# Side-chain swaps in a minibinder against a LigB family dioxygenase

The target is the catalytic subunit of an aromatic ring-opening dioxygenase (LigB family) from Pseudomonadota.

Target sequence: MKVLAPNENVPIVQLSLDVGMDPAVHLQVGRLLAPLRREGVLIIGSGFSYHNFAIRDARAAPISQHFDAWLQHVLVESEPAERTELLIRWEDAPYARDAHAREDHLIPLMVAVGAAEDEPGACVYHETAFMRFVTASSFRFGSPLSGAAV

Starting binder sequence: SSDDYPIDQKIAELIALIFLKKAIDAGAFPEDAYVSAVGYEPDGDDVFITAVMKWGDGKLLWFLMMSKRDAHEFLSEYSDEELEELRKKYLH

Backbone model:
Amino acid sequence: MKVLAPNENVPIVQLSLDVGMDPAVHLQVGRLLAPLRREGVLIIGSGFSYHNFAIRDARAAPISQHFDAWLQHVLVESEPAERTELLIRWEDAPYARDAHAREDHLIPLMVAVGAAEDEPGACVYHETAFMRFVTASSFRFGSPLSGAAV
Amino acid sequence: SSDDYPIDQKIAELIALIFLKKAIDAGAFPEDAYVSAVGYEPDGDDVFITAVMKWGDGKLLWFLMMSKRDAHEFLSEYSDEELEELRKKYLH
């Protein structure tokens, strides 16, 4: 994995993804980014609540909505320690495999949580008609600095 | 199938710019927000996109994973003129 310090004005972060798709590995990858939070860099993970391309019609909407509701519960409403446990066990969520055929689509959220593991999450963007049928949400982890936007 | 939907720097930039525009329009980001850098890493049929977005004194790191096909389909919803306007206004 390549990690890029924000002070160098070379802002590209290149991550090598583990094809084994162990959630704990990606949380650990996120932990390598935690020093950026100390420097006041906000972390936003964006995700689609639906990645099952075998169903690409209106049937996707309720599946996407239910899985997004689980994400909101886990990432925003749950305490950080419980949040990590629930994410590791994401397959226990309602409609989990109907929404995501592969766990690699959750990697941005796993990495973002790992980068701010002890800090609260907040949903900062939510759209229910992304590409017509899909709910897309973005989650900020960590509190904004006093007086900071976002 | 991944050869049918190649991802390059311009495509990755356009995805980040559209997300930024949607977030600004929804009131989630400040109106002076912009994209200062974009990276991407292809992974089979998918692409992992990273962007640095800035406003005033603020900075954030943004992550997204999506399929290469969805990236192309998403961009096809926009005219070339709309996409070029986003690049001119929001990519610094």

All structures and binding effects here are computed estimates, which experiments would have to confirm.

## Candidate 1: V52->M

What does V52->M, in the binder's second strand, do to the starting design?

Result: Predicted binding is essentially unchanged. V52 has no lasting contact with the target, and although the longer methionine reaches target I12, this brings no evident benefit. The starting design remains the current lead.

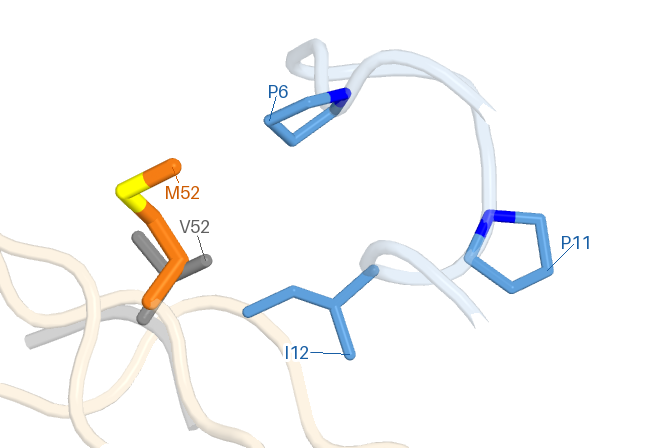
V52->M is shown with the old side chain in gray, the new one in orange, and target P6, P11 and I12 in blue. Each close-up shows one of several predicted models, with close polar atoms joined by dashes; the text goes by what most predictions agree on, which may be fewer bonds.

## Candidate 2: G58->Q

How does the binder fare with G58->Q in its third strand?

Result: It is predicted to bind better and becomes the current lead. Glycine made no stable contact, whereas glutamine hydrogen-bonds to the backbone of target G40 and L145 and rests against L42 and L145. Its amide probably helps fasten this end of the strand to the target's loops.

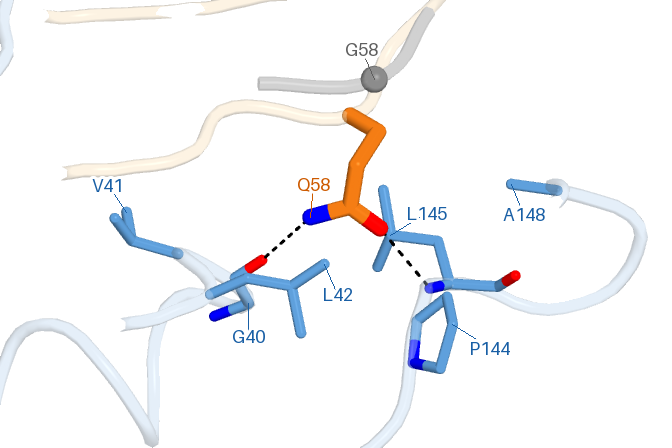
G58->Q is shown with target G40, L42 and L145.

## Candidate 3: F63->I

What follows from F63->I, farther along the binder's third strand?

Result: The swap is predicted to be tolerated, and the current lead stays. F63 contacts target L15, L33, I43, P108 and V111, of which isoleucine keeps only P108. Both make backbone hydrogen bonds to target I44 and S46, so strand pairing may matter more here than the ring.

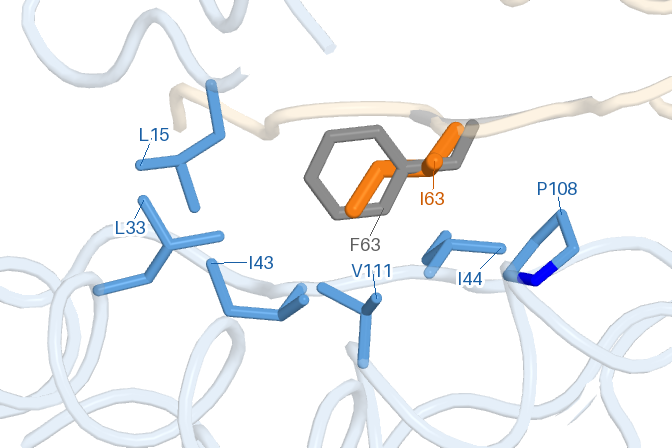
F63->I appears among target L15, L33, I43, P108 and V111.

## Candidate 4: M66->K

How does M66->K, in the binder's third strand, affect predicted affinity?

Result: It is expected to reduce affinity sharply and is dropped. Methionine lies against target F48, while the lysine variant cannot be placed reliably on the target. A likely cause is the cost of burying a charge beside an aromatic surface.

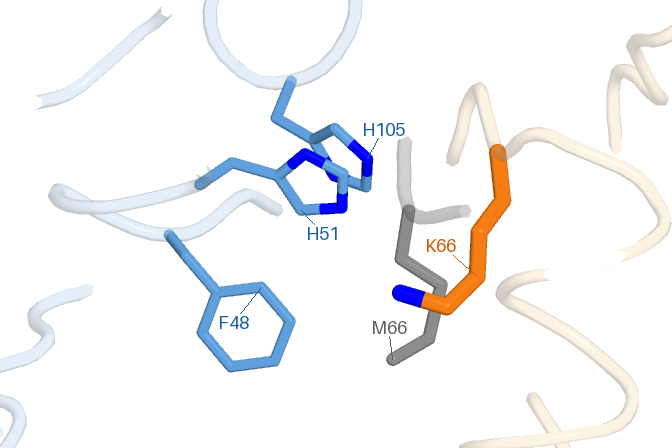
M66->K is drawn with target F48, H51 and H105.

## Candidate 5: E41->L

What happens when E41->L removes a charge from the binder's first strand?

Result: Predicted binding is reduced, so glutamate stays. E41 has no persistent partner in the current lead, and leucine only grazes target Q14, while binder F48 loses contact with target L17. Leucine may be left largely exposed, though the contacts offer no firm explanation.

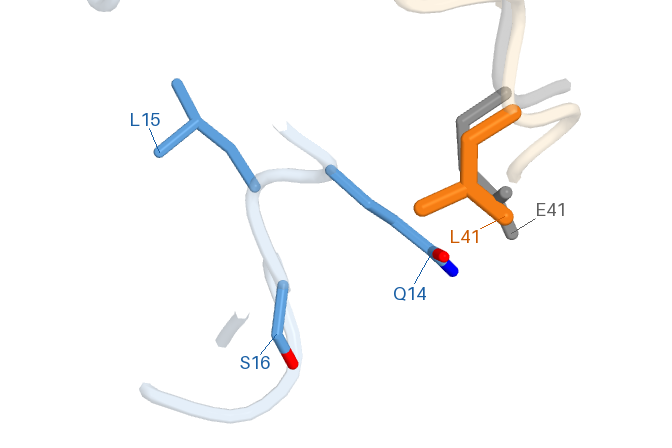
E41->L is shown near target Q14, L15 and S16.

## Candidate 6: Y40->F

Does Y40->F, which removes a hydroxyl from the binder's first strand, make a difference?

Result: Predicted binding is about the same, and the swap is not kept. Neither ring engages the target consistently. Elsewhere, binder E73 gains a contact with target M131, to no apparent effect.

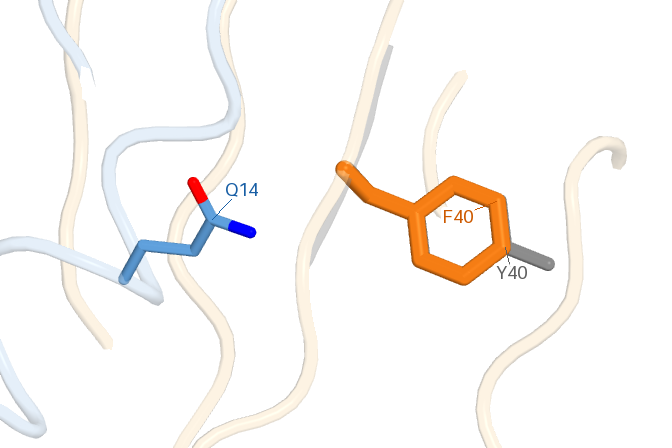
Y40->F appears with target Q14.

## Candidate 7: F48->Y

What does F48->Y, which adds a hydroxyl in the binder's second strand, do?

Result: This candidate is expected to be a much weaker binder and is set aside. Binder F48 sits against target L15, L17 and P108, but with tyrosine no dependable bound arrangement emerges. That nonpolar patch plausibly lacks the room or the hydrogen-bond partner that a hydroxyl needs.

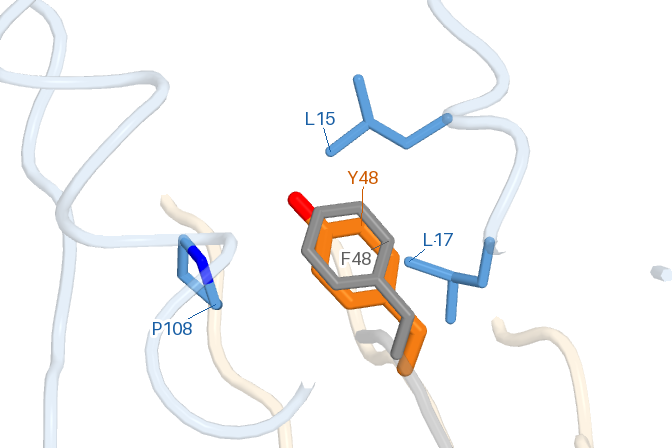
The binder's F48->Y is shown with target L15, L17 and P108.

## Candidate 8: E77->V

How does E77->V, in the binder's second helix, compare with the current lead?

Result: Expected affinity hardly moves, so the current lead stands. Neither glutamate nor valine holds a contact with the target, and a new one between binder E73 and target M131 seems to add little.

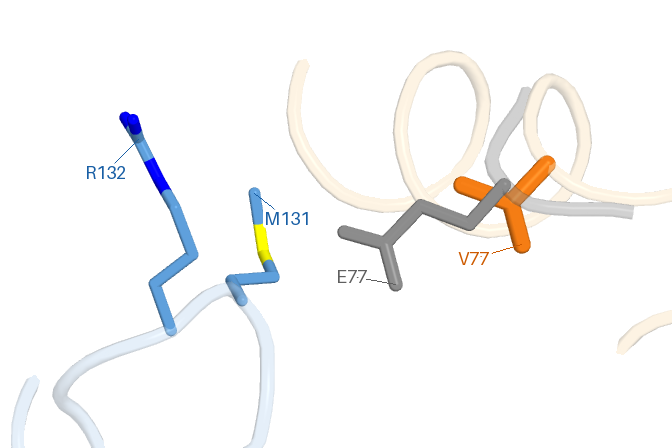
E77->V is drawn with target M131 and R132.

## Candidate 9: L61->F

What is the effect of L61->F, which enlarges a side chain on the binder's third strand?

Result: The swap is predicted to be severely damaging, and leucine is retained. L61 touches target L4 and I43 while its backbone pairs with L42 and I44. The variant yields no trustworthy model of the complex, perhaps because the ring is too bulky to let the strands meet.

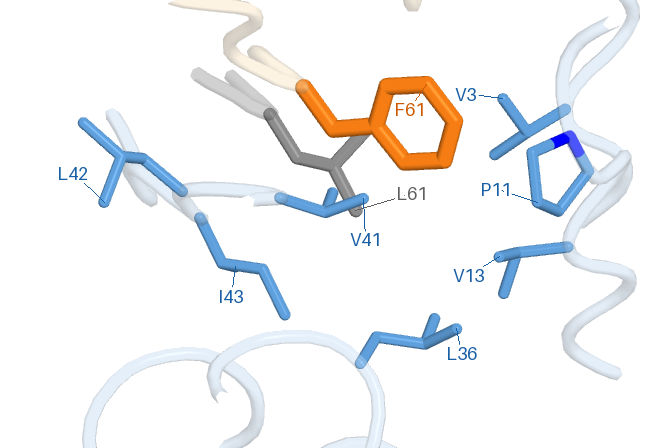
L61->F appears among target V3, L36, V41, L42 and I43.

## Candidate 10: F63->Y

How does the binder respond to F63->Y in its third strand?

Result: It is predicted to bind far worse, and the swap is discarded. Phenylalanine nestles among target L15, L33, I43, P108 and V111, whereas the tyrosine variant has no convincing placement. These nonpolar surroundings probably cannot accommodate a polar tip.

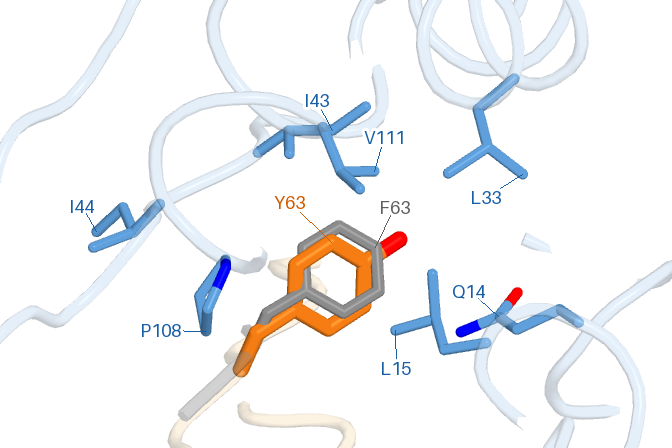
F63->Y is shown with target L15, L33, I43, P108 and V111.

## Candidate 11: A23->F

What comes of A23->F in the binder's first helix?

Result: Predicted binding is greatly improved, and this candidate, which also carries Q58, becomes the current lead. Alanine had no regular contact, but phenylalanine reaches target Y125 and S138, and binder F48 also picks up target M1. The ring probably fills vacant space between the helix and the target's strands.

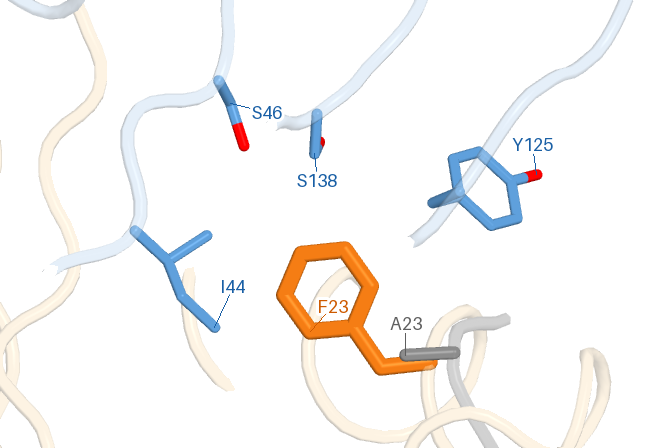
A23->F is drawn with target I44, S46, Y125 and S138.

## Candidate 12: F63->L

What does F63->L do in the binder's third strand?

Result: It is expected to enhance affinity and joins Q58 and F23 in the current lead. Leucine keeps the backbone bonds to target I44 and S46 and the contact with A112, but gives up L33, I43, P108 and V111. Binder E41 and M65 also lose target M1 and H105, respectively. These losses do not explain the gain, though leucine may fit with less strain.

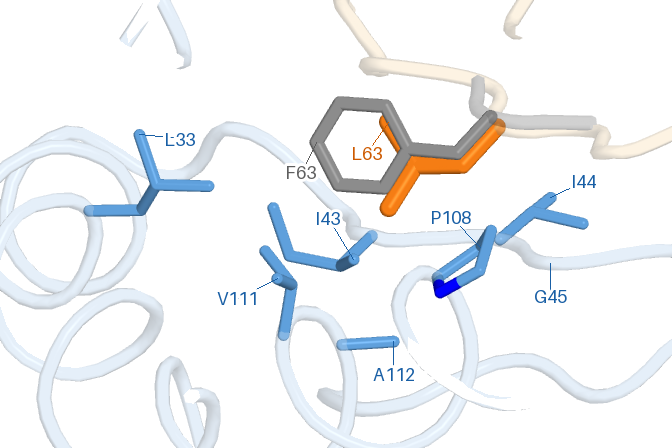
F63->L appears with target L33, I43, P108, V111 and A112.

## Candidate 13: L63->P

How does L63->P, at the same binder position, turn out?

Result: Predicted binding is greatly reduced, so leucine stays. Proline touches target P108 in place of A112, the backbone bonds to target I44 and S46 vanish, and contacts shift elsewhere. Proline has no backbone NH and suits strands poorly, which probably breaks the pairing here.

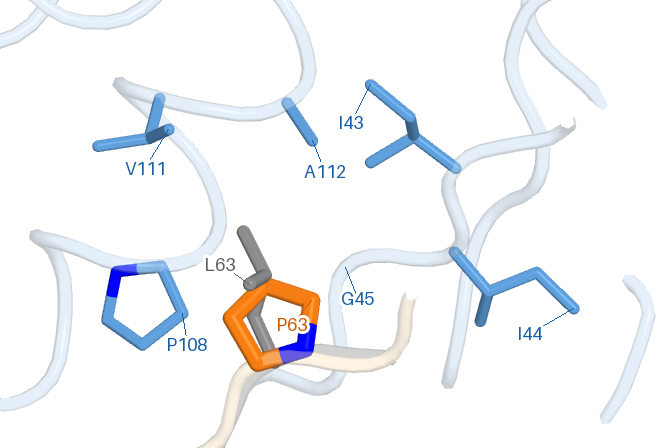
L63->P is shown with target I44, G45, P108 and A112.

## Candidate 14: K54->M

Does K54->M, in the binder's second strand, alter the prediction?

Result: The swap is predicted to be tolerated without benefit and is not carried forward. Neither residue has a sustained contact with the target. Binder M65 regains target H105, apparently to little effect.

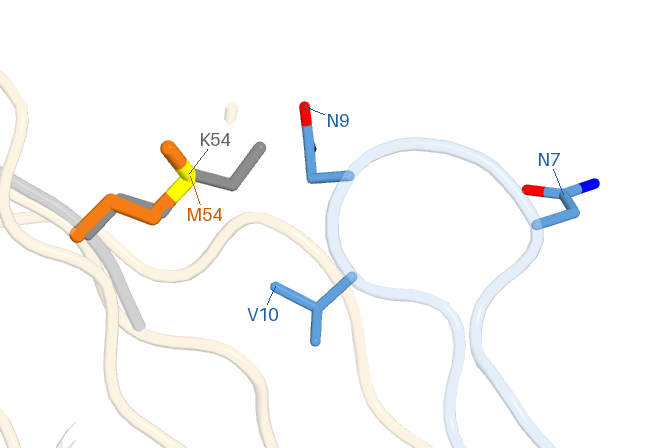
K54->M is drawn with target N7, N9 and V10.

## Candidate 15: K22->G

What happens with K22->G in the binder's first helix?

Result: The candidate is expected to be a weaker binder, and lysine is kept. K22 leans on target Y125 and forms a salt bridge with E127. Glycine merely brushes Y125, and binder A26 loses its own contact with that ring. The missing interactions probably contribute, as may glycine's tendency to loosen helices.

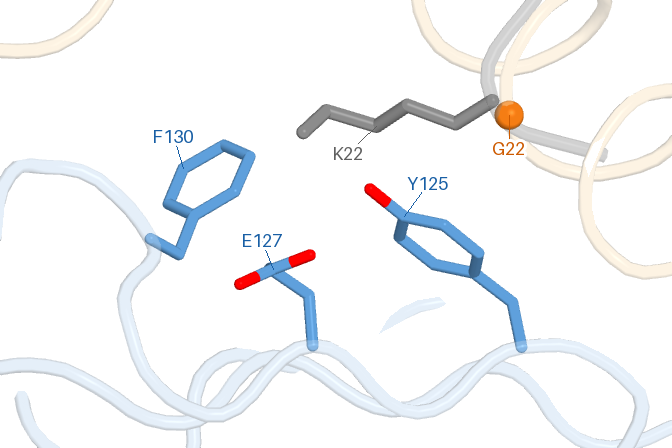
K22->G appears with target Y125, E127 and F130.

## Candidate 16: E41->Y

What does E41->Y bring to the binder's first strand?

Result: Predicted binding is effectively unchanged, and the current lead holds. E41 now touches target K2, whereas tyrosine hydrogen-bonds to the backbone of target P6 and lies against V10 and V13. Binder D46 meanwhile loses its hydrogen bonds to target H51 and H105, which may cancel the gain.

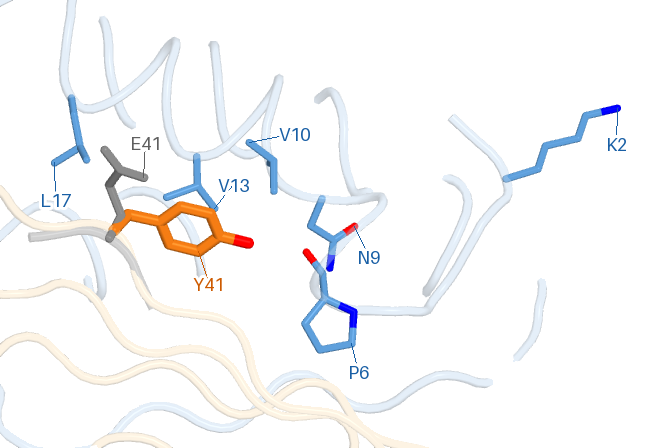
E41->Y is shown with target K2, P6, V10 and V13.

## Candidate 17: M66->L

How does M66->L, in the binder's third strand, affect the design?

Result: The design is predicted to bind worse, so methionine remains. In the current lead M66 meets target F130, while leucine meets target F48 instead. Among other shifts, binder D45 loses target F53, and binder D46 its hydrogen bond to target H51. Taken with the lysine result, this suggests a site suited to a flexible, unbranched, nonpolar side chain.

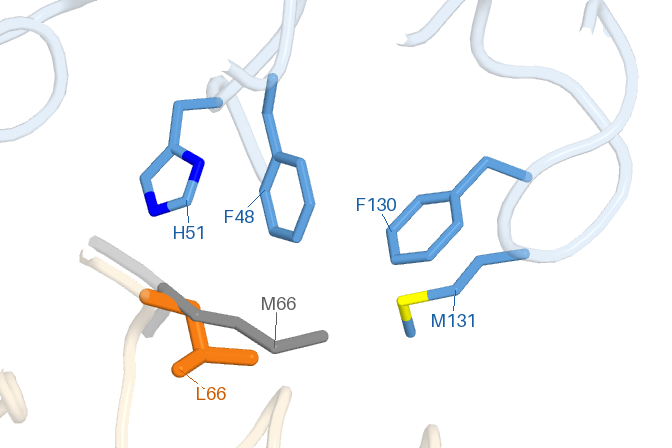
M66->L is drawn with target F48, H51, F130 and M131.

## Candidate 18: F23->M

What is the outcome of F23->M in the binder's first helix?

Result: The swap is expected to reduce affinity and is not adopted. F23 spans target I44, Y125 and S138, but methionine retains only Y125. A broad ring seems to fill this space better than either methionine or alanine.

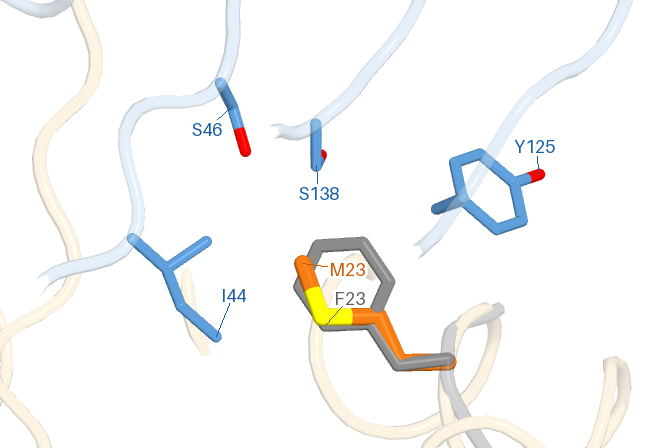
F23->M appears with target I44, S46, Y125 and S138.

## The design with G58->Q, A23->F and F63->L

The best design overall is candidate 12. It is predicted to bind far better than the starting design, and its interface is modelled with confidence.

Final sequence: SSDDYPIDQKIAELIALIFLKKFIDAGAFPEDAYVSAVGYEPDGDDVFITAVMKWGDQKLLWLLMMSKRDAHEFLSEYSDEELEELRKKYLH

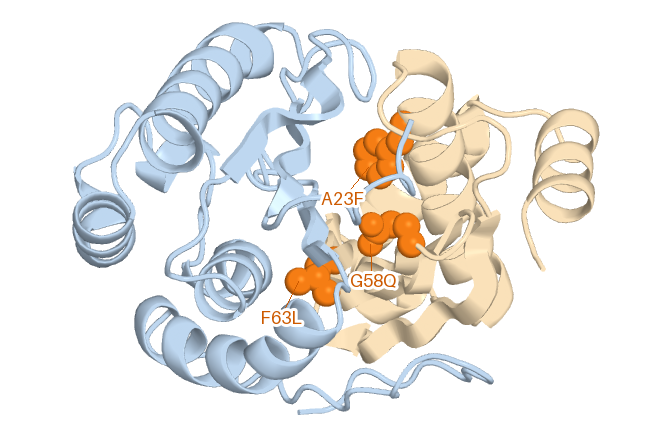
The whole final complex shows the target in pale blue and the binder in pale orange, with binder F23, Q58 and L63 as orange spheres.

## What this target wants from a binder

The predictions favor a binder strand whose backbone, at K59, L61 and L63, pairs with target L42, I44 and S46. Along it they prefer glutamine at 58 to reach the target's loop backbone, leucine at 61 and 63 for nonpolar packing, and methionine at 66. On the binder's second strand, they favor phenylalanine at 48 against target P108.

In the binder's first helix, they favor an aromatic ring at 23 against target I44, Y125 and S138, and lysine at 22 opposite target E127. Swaps at binder positions 40, 52, 54 and 77 make little predicted difference, and neither swap at 41 improves on glutamate.

The predictions argue against hydroxyls on the rings at binder positions 48 and 63, extra bulk at 61, proline in the pairing strand, lysine or leucine at 66, leucine at 41, and glycine at 22.